# Fitting a nanobody to a cupin surface of mixed polarity

A binder at this site had to cover nonpolar side chains while accommodating the charged arginines and glutamates beside them. The target was a quercetin 2,3-dioxygenase C-terminal cupin domain-containing protein from Actinomycetes, and the binder was a nanobody. All structures and binding effects here were computed rather than measured, and may be mistaken.

Target sequence: MPDEAGITPGYEQLEIDHELLAGGLVPVASGMPDYADHSAIRIKNKYAAMHVARLQPGQAPITLPDAPFLHVFVARGEASMEGVGILAEGDAVRLSGGGGQQMTTGAGAEIIVWEMHATIAG

Starting nanobody: QVQLVESGGGSVQAGGSLRLSCAASGNTSRLRVRGWFRQAPGKEREGVAALLPINGVTYYADSVKGRFTVSLDNAKNTVYLQMNSLKPEDTALYYCAASESIFGLRGGNPDEYTYWGQGTQVTVSA

Structure prediction before any mutation:
């Protein structure tokens, strides 16, 4: 009875659910082709993506995207960023030449991370 | 505490337009998402549009993309829903809502929203 041994859809769903349970960054708005086929909202800027994360106490650190420019906003709660320190609700940080920094939380946080892959003329 | 007050509902013929308004008052500094939901008779409440005030990013349900536009007037703390090219299937009780979580933006999930208006009726006749 070979049809009883079929692969179930649960394997792929479990991997996706594990990322969500781990509180990782989720791309939600982008003009970048790399994010076109997920539930991300399309925007006109082809060099930018907005990610969100719900950080939970005790979770493993998340790693910021590898991009020349990052903007991190703490929308709720409190987070700690490698090399920067504690970010309170409402704080924002701009990083140039960034990527790979880790973020944690003690009591929980919601964060928005913009990555931008074009030179920002100031 | 946050209070949301809708206005602008009414009756219109198919192809017409309406603009809904949602004024927010109270301690609004922690609101992260402003959204619109609707509920037709016998159906579950569904997300229509949402806006993230910090940067203006918007979400629209597939059924309203290109016809509806959500916008925010920060000075008045008021969110608008401009509804164009209205269809009979847009007939519903429309609710504005607000969330303290940025995850209110994802898919218009009503469970992420804490504050709700009383609703305003939109009726679109054939």
């Amino acid at each position: 009875m070979p049809d009883e041994a079929g692969i179930t859809p649960g394997y792929e769903q479990l991997e996706i659910d594990h990322e969500l349970l781990a509180g990782g960054l989720v791309p939600v708005a982008s003009g970048m082709p790399d994010y076109a086929d997920h539930s991300a909202i399309r925007i006109k800027n082809k060099y930018a993506a907005m990610h969100v994360a719900r950080l939970q106490p005790g979770q493993a650190p998340i790693t910021l995207p590898d991009a020349p420019f990052l903007h991190v906003f703490v929308a709720r709660g409190e987070a700690s960023m490698e090399g920067v320190g504690i970010l309170a609700e409402g704080d924002a940080v701009r990083l140039s030449g960034g990527g790979g920094q880790q973020m944690t939380t003690g009591a929980g946080a919601e964060i928005i991370v913009w990555e931008m892959h074009a030179t920002i003329a100031g | 505490q946050v209070q949301l007050v809708e206005s602008g509902g009414g009756s219109v013929q198919a192809g017409g337009s309406l603009r809904l308004s949602c004024a927010a008052s109270g301690n609004t500094s922690r609101l992260r998402v402003r959204g619109w939901f609707r509920q037709a008779p016998g159906k579950e409440r569904e997300g229509v549009a949402a806006l993230l005030p910090i940067n203006g990013v918007t979400y629209y349900a597939d059924s309203v993309k290109g016809r509806f536009t959500v916008s925010l007037d920060n000075a008045k703390n008021t969110v608008y829903l401009q509804m164009n090219s209205l269809k009979p299937e847009d007939t519903a009780l429309y609710y504005c809502a607000a969330s303290e979580s940025i995850f209110g933006l994802r898919g218009g999930n009503p469970d992420e929203y804490t504050y709700w208006g009383q609703g305003t009726q939109v009726t679109v006749s054939a």

Numbering is sequential along each chain, with no antibody scheme. Each trial edited the working design, the best so far, and was compared with it.

## 1. Tyr59His and Ser101Lys

In the binder's CDR2, Tyr59 grazed target Ile41, while Ser101 in CDR3 hydrogen-bonded to target Arg54 and Glu110. The variant ranked far lower. It had no reliable pose, but a long, positive lysine plausibly fitted poorly beside the arginine.

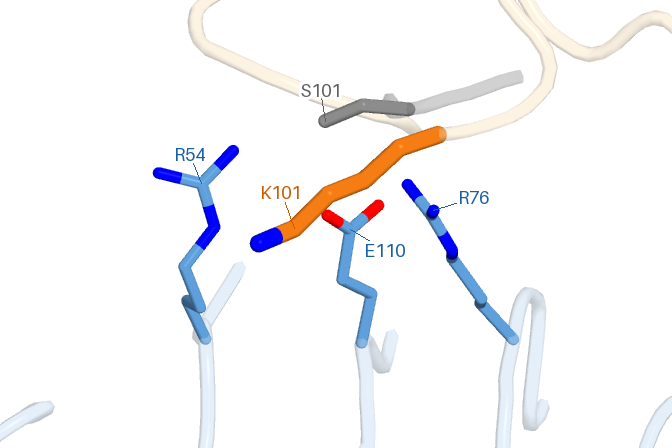
Ser101Lys overlaid on the earlier pose, with the old side chain gray, the new one orange, and target Arg54, Arg76 and Glu110 blue. Only one of the repeated predictions is pictured each time, with dashes for its possible hydrogen bonds; the text follows the consensus of the predictions, so the two can differ.

## 2. Tyr59Asn and Phe103Glu

Tyr59 lay at the fringe, whereas CDR3's Phe103 rested on the target's strand residues Val52, Ala53, Arg54 and Glu110. Predicted binding was much weaker. No convincing complex emerged, perhaps because glutamate removed a broad nonpolar face and put negative charge near target Glu110.

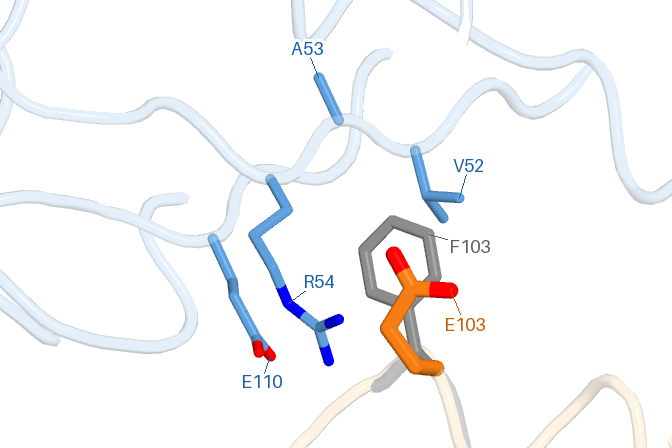
Phe103Glu overlaid near target Val52, Ala53, Arg54 and Glu110.

## 3. Arg30Tyr and Arg106Ile

Arg30 in CDR1 brushed target Glu89, and Arg106 in CDR3 leaned on target Val28. The modelled interface improved, and both edits entered the working design. Tyr30 made no steady contact, while Ile106 reached target Ile16, Leu20 and Val28. Isoleucine probably suited this greasy patch better than a charged group, although neither edit was tested alone.

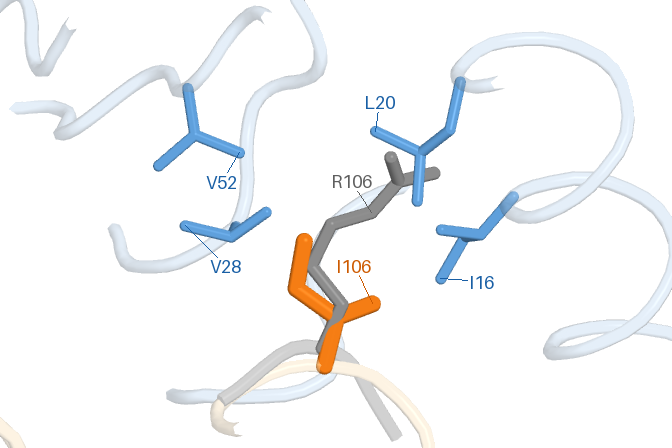
Arg106Ile among target Ile16, Leu20, Val28 and Val52.

## 4. Ser101Leu and Ile106Ser

Ser101 bridged target Arg54 and Glu110, and Ile106 covered the nonpolar patch around target Val28. These edits were computed to be highly unfavorable. The pose was uncertain, but both seemed mismatched, placing hydrocarbon between charges and a hydroxyl among hydrocarbons.

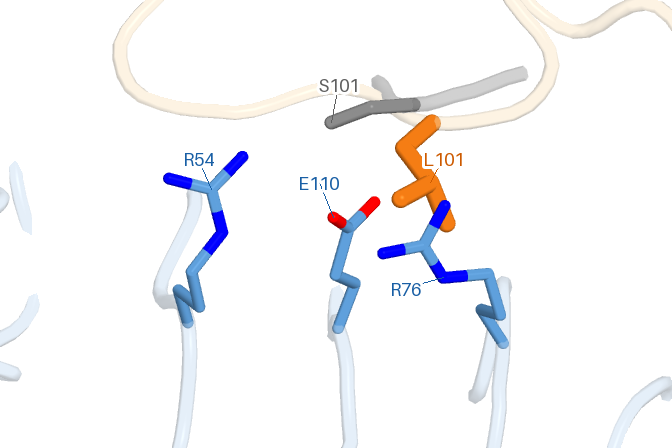
Ser101Leu overlaid near target Arg54, Arg76 and Glu110.

## 5. Phe103Leu and Ile106Tyr

Besides covering the strands, Phe103 now touched the target's helical Leu20, as did Ile106. The modelled interface deteriorated sharply. Leu103 kept only target Leu20 and Arg54, Tyr106 retained isoleucine's partners, and binder Gly107 lost a backbone hydrogen bond to target Gln13. Reduced strand coverage was a likely contributor.

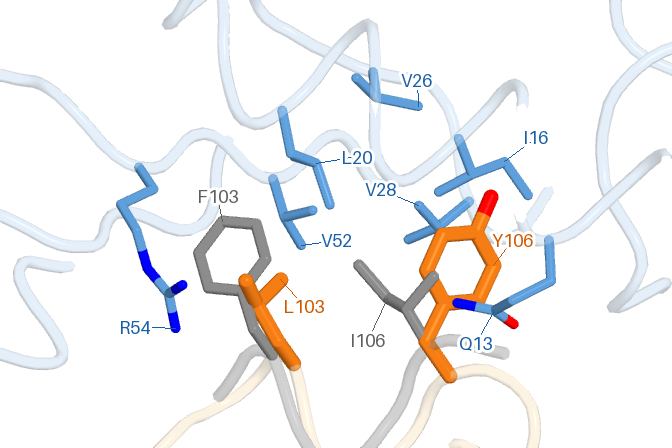
Phe103Leu and Ile106Tyr with target residues including Ile16, Leu20, Val28 and Arg54.

## 6. Ile54Pro and Ser101Val

The binder's Ile54, in CDR2, sat against target Phe73, and Ser101 bonded to target Arg54 and Glu110. A much weaker binder was expected. It could not be placed reliably; valine's side chain cannot hydrogen-bond, and proline may also have distorted CDR2.

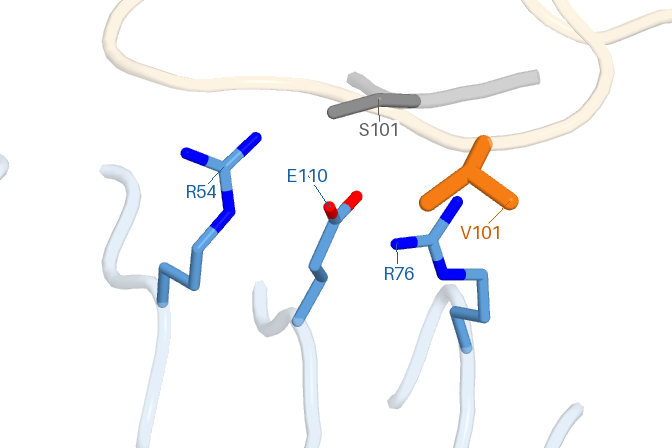
Ser101Val overlaid beside target Arg54, Arg76 and Glu110.

## 7. Pro53Ile and Thr114Asp

Neither Pro53 in CDR2 nor Thr114 in CDR3 touched the target consistently. This variant ranked far higher and became the working design. The new residues made no steady contact either, and Ile106 lost its packing against target Leu20, so the contacts did not explain the gain. Altered loop conformation was one possibility.

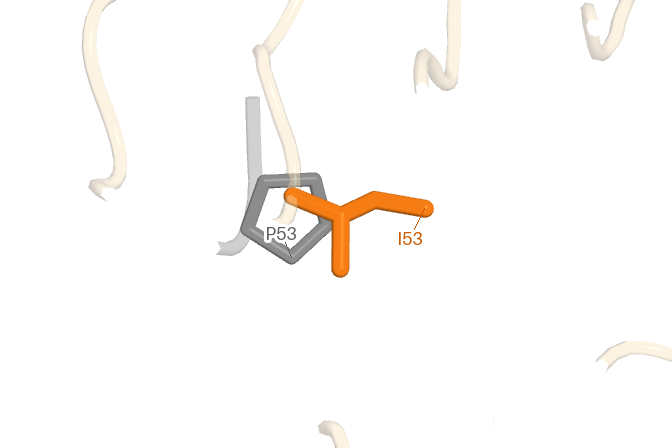
Pro53Ile, with no target residue close enough to draw.

## 8. Ile102Trp and Phe103Val

CDR3's Ile102 nestled against target Val52, Ala75, Glu110 and Ile112, its backbone hydrogen-bonding to that glutamate; Phe103 covered the adjoining surface. Predicted binding fell steeply. No dependable pose remained, possibly because tryptophan overfilled one space while valine underfilled the next.

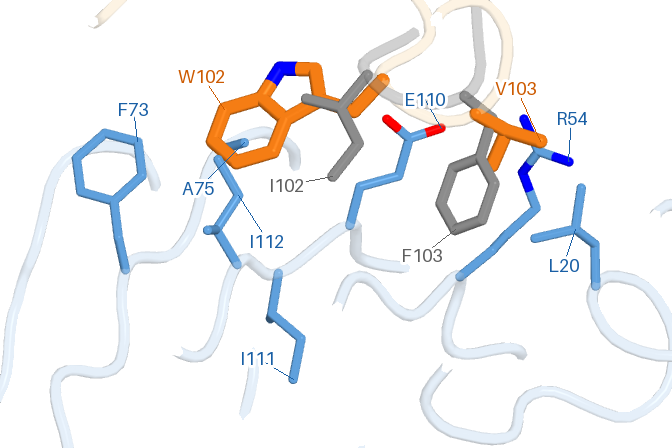
Ile102Trp and Phe103Val overlaid near target residues including Leu20, Arg54, Ala75, Glu110 and Ile112.

## 9. Ser101Asn and Gly108Lys

Ser101 linked target Arg54 and Glu110, while CDR3's Gly108 had no steady partner. The pair was computed to be strongly unfavorable. Asn101 merely grazed serine's partners, and Lys108 skimmed target Pro9 and Gln13. Binder Tyr30 gained a backbone hydrogen bond to target Arg76, but that arginine lost its salt bridge with binder Glu100 and lay near the like charge of binder Arg32. Polarity alone apparently could not replace serine's compact geometry.

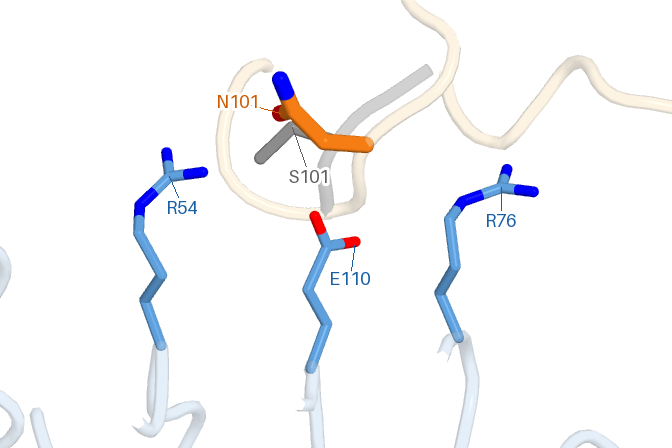
Ser101Asn beside target Arg54, Arg76 and Glu110.

## 10. Arg32Leu and Asn55Gly

Arg32 in CDR1 hydrogen-bonded to the backbone of target Ala75 and formed a salt bridge with target Glu89. CDR2's Asn55 lightly touched target Met50 and Trp114. The result ranked far below the working design. In a shifted pose, Leu32 only packed against Ala75, Gly55 had no steady contact, and binder Glu100 lost its salt bridge. The missing charge pairs probably mattered.

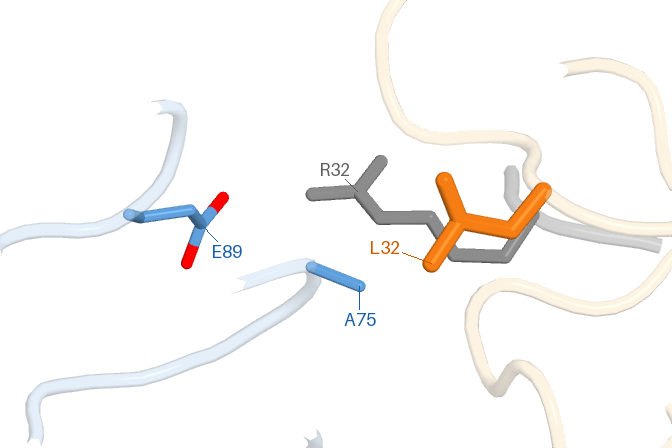
Arg32Leu with target Ala75 and Glu89.

## 11. Thr58Phe and Phe103Tyr

CDR2's Thr58 skimmed target Ile41, and Phe103 spanned target Leu20 and the strands. The modelled interface became much worse. Phe58 still only skimmed Ile41. Tyr103 gained a hydrogen bond to the backbone of target Arg54 but lost contact with target Glu110, and the pose moved. Accommodating even an added hydroxyl may have displaced the ring.

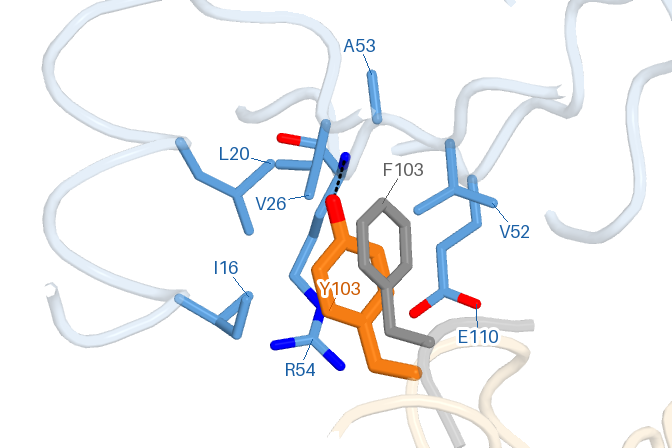
Phe103Tyr amid target residues including Leu20, Val52, Ala53, Arg54 and Glu110.

## 12. Glu100Leu and Ser101Tyr

CDR3's Glu100 held target Arg76 through a salt bridge and a backbone hydrogen bond, next to Ser101's bonds with target Arg54 and Glu110. This design was expected to bind far more weakly. Its placement was unresolved; leucine removed the charge, and tyrosine was presumably too long to position its hydroxyl like serine's.

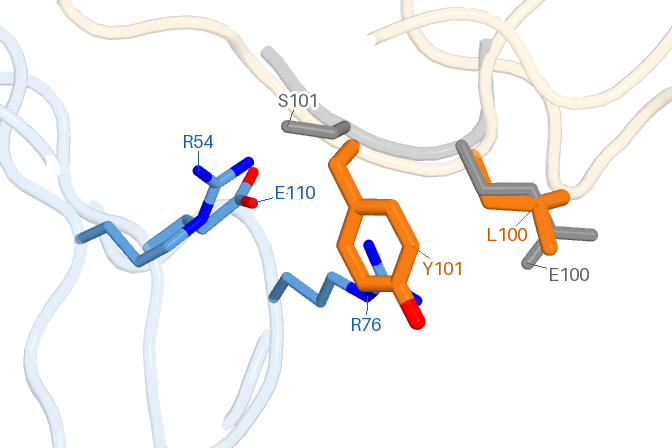
Glu100Leu and Ser101Tyr overlaid near target Arg54, Arg76 and Glu110.

## 13. Arg32Lys and Phe103Asp

Arg32 engaged target Ala75 and Glu89, while Phe103 covered target Val52 and its surroundings. The variant ranked much lower. No trustworthy pose was found. Lysine preserved the positive charge, making aspartate in place of the ring the likelier cause, though this was not isolated.

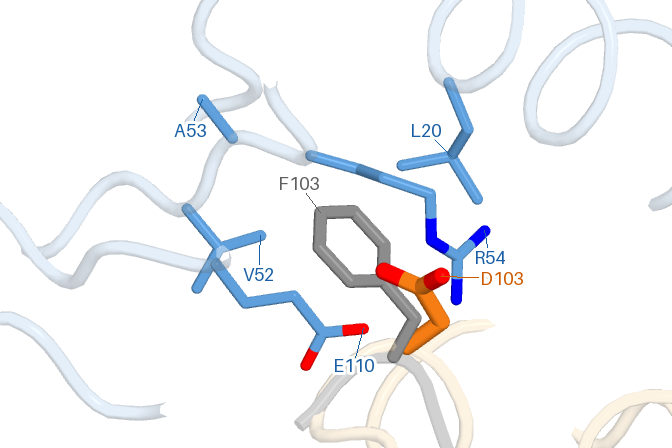
Phe103Asp overlaid near target Leu20, Val52, Ala53, Arg54 and Glu110.

## 14. Arg32Tyr and Phe103Val

Arg32 again started out paired with target Glu89, and Phe103 lay across the strands. Predicted binding weakened greatly. Tyr32 packed against target Ala75 and kept the hydrogen bond but not the salt bridge. Val103 reached only target Leu20 and Arg54, and binder Leu105 left target Ile41. Extra packing by binder Ile102 and Ile106 apparently could not compensate.

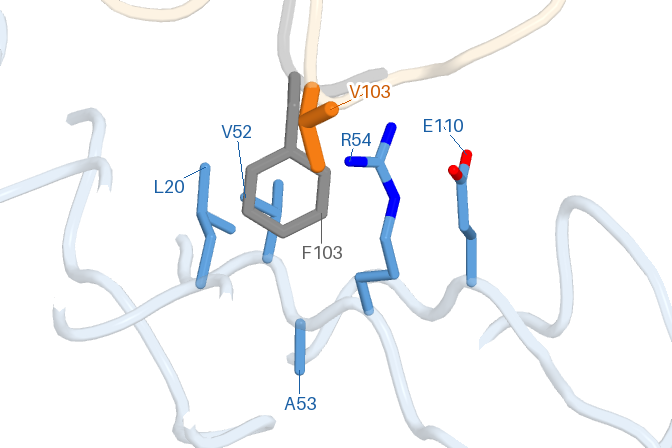
Phe103Val with target Leu20, Val52, Ala53, Arg54 and Glu110.

## 15. Tyr59Leu and Phe103Leu

By now Tyr59 packed against target Ile41, while Phe103 stretched from target Leu20 to Glu110. A large deterioration of the modelled interface followed. Leu59 kept its partner, but Leu103 touched only target Arg54. The pose shifted, and binder Glu100's salt bridge and Leu105's packing were lost, again suggesting that leucine could not stand in for the ring.

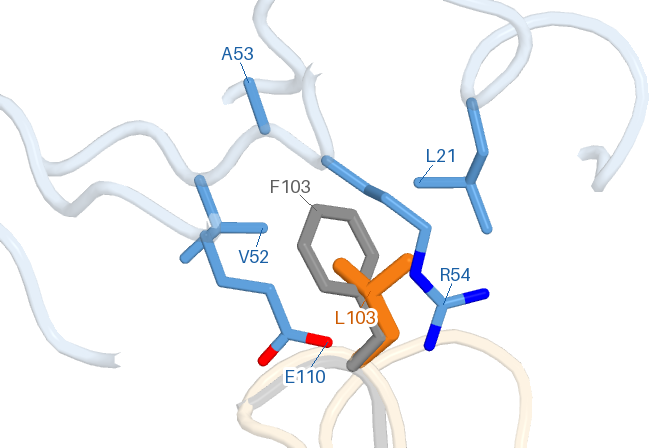
Phe103Leu near target Leu21, Val52, Ala53, Arg54 and Glu110.

## 16. Tyr59Met and Ile106Val

Tyr59 rested on target Ile41, and Ile106 on target Val28. The variant ranked lower, though less drastically than the other rejected designs. Met59 added target Gln13 and Leu14, Val106 switched to target Ile16, and binder Leu105 lost target Ile41 as the pose moved. The new contacts seemingly did not repay those surrendered.

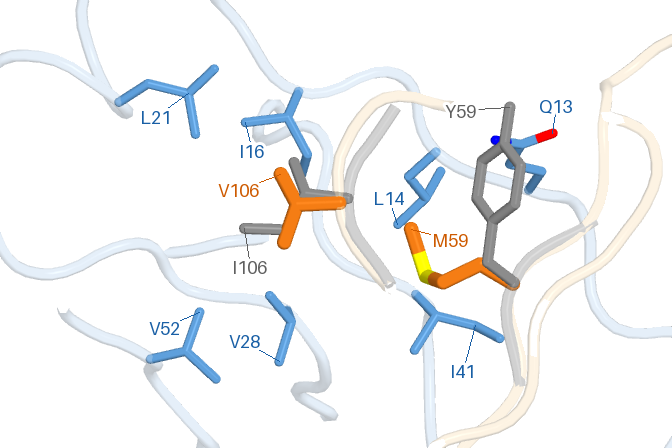
Tyr59Met and Ile106Val with target residues including Gln13, Leu14, Ile16, Val28 and Ile41.

## 17. Gly108Ile and Asn109Ile

Neither CDR3 residue had a lasting target contact. Replacing both was computed to be very unfavorable. Ile108 found no steady partner, Ile109 grazed target Asp17, and binder Leu105 lost target Ile41. Adjacent branched side chains may have strained the loop, particularly where glycine had allowed flexibility.

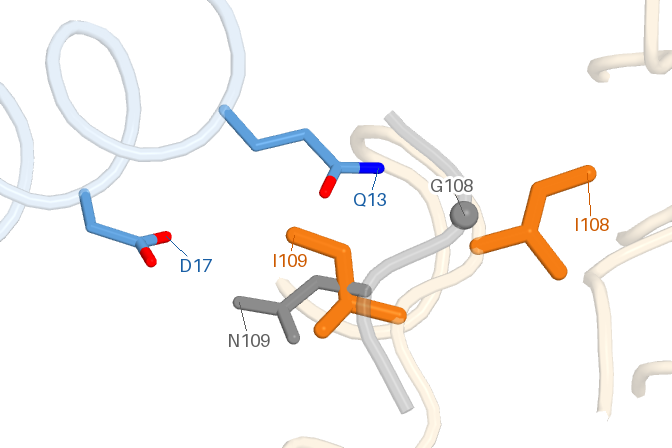
Gly108Ile and Asn109Ile near target Gln13 and Asp17.

## The resulting design and what the target wants

The best design came from trial 7. It carried Arg30Tyr, Pro53Ile, Arg106Ile and Thr114Asp, ranked far above the start, and had a confidently predicted interface.

Final nanobody: QVQLVESGGGSVQAGGSLRLSCAASGNTSYLRVRGWFRQAPGKEREGVAALLIINGVTYYADSVKGRFTVSLDNAKNTVYLQMNSLKPEDTALYYCAASESIFGLIGGNPDEYDYWGQGTQVTVSA

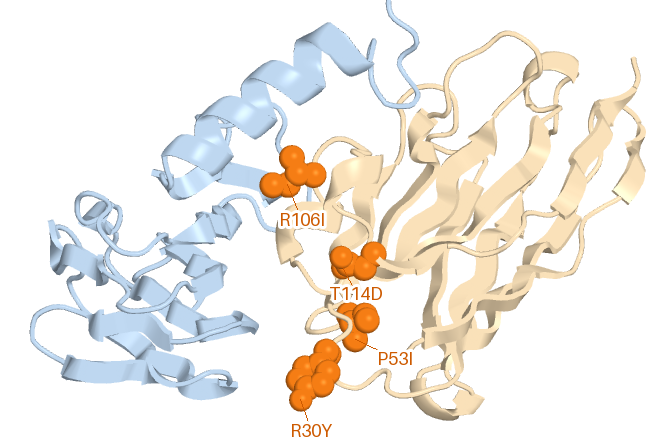
The final complex, with the target pale blue, the binder pale orange and the side chains that differ from the start as orange spheres.

The predictions favored a CDR3 core with a small hydroxyl at 101 between target Arg54 and Glu110, a branched hydrocarbon at 102, and phenylalanine's nonpolar ring at 103. Around it, binder Arg32, Glu100 and Glu112 paired with target Glu89, Arg76 and Arg54, respectively. Hydrophobic side chains at binder positions 52, 54, 57, 59 and 105 covered target Met50, Phe73 and Ile41, while isoleucine at 106 met target Val28.

Because edits came in pairs, individual preferences remained inferences. The predictions argued against enlarging Ser101, making Phe103 smaller or more polar, removing the charges at 32 and 100, or putting branched hydrocarbons at both 108 and 109. The predicted gains came from edits at the rim or away from direct contact, with the core left intact.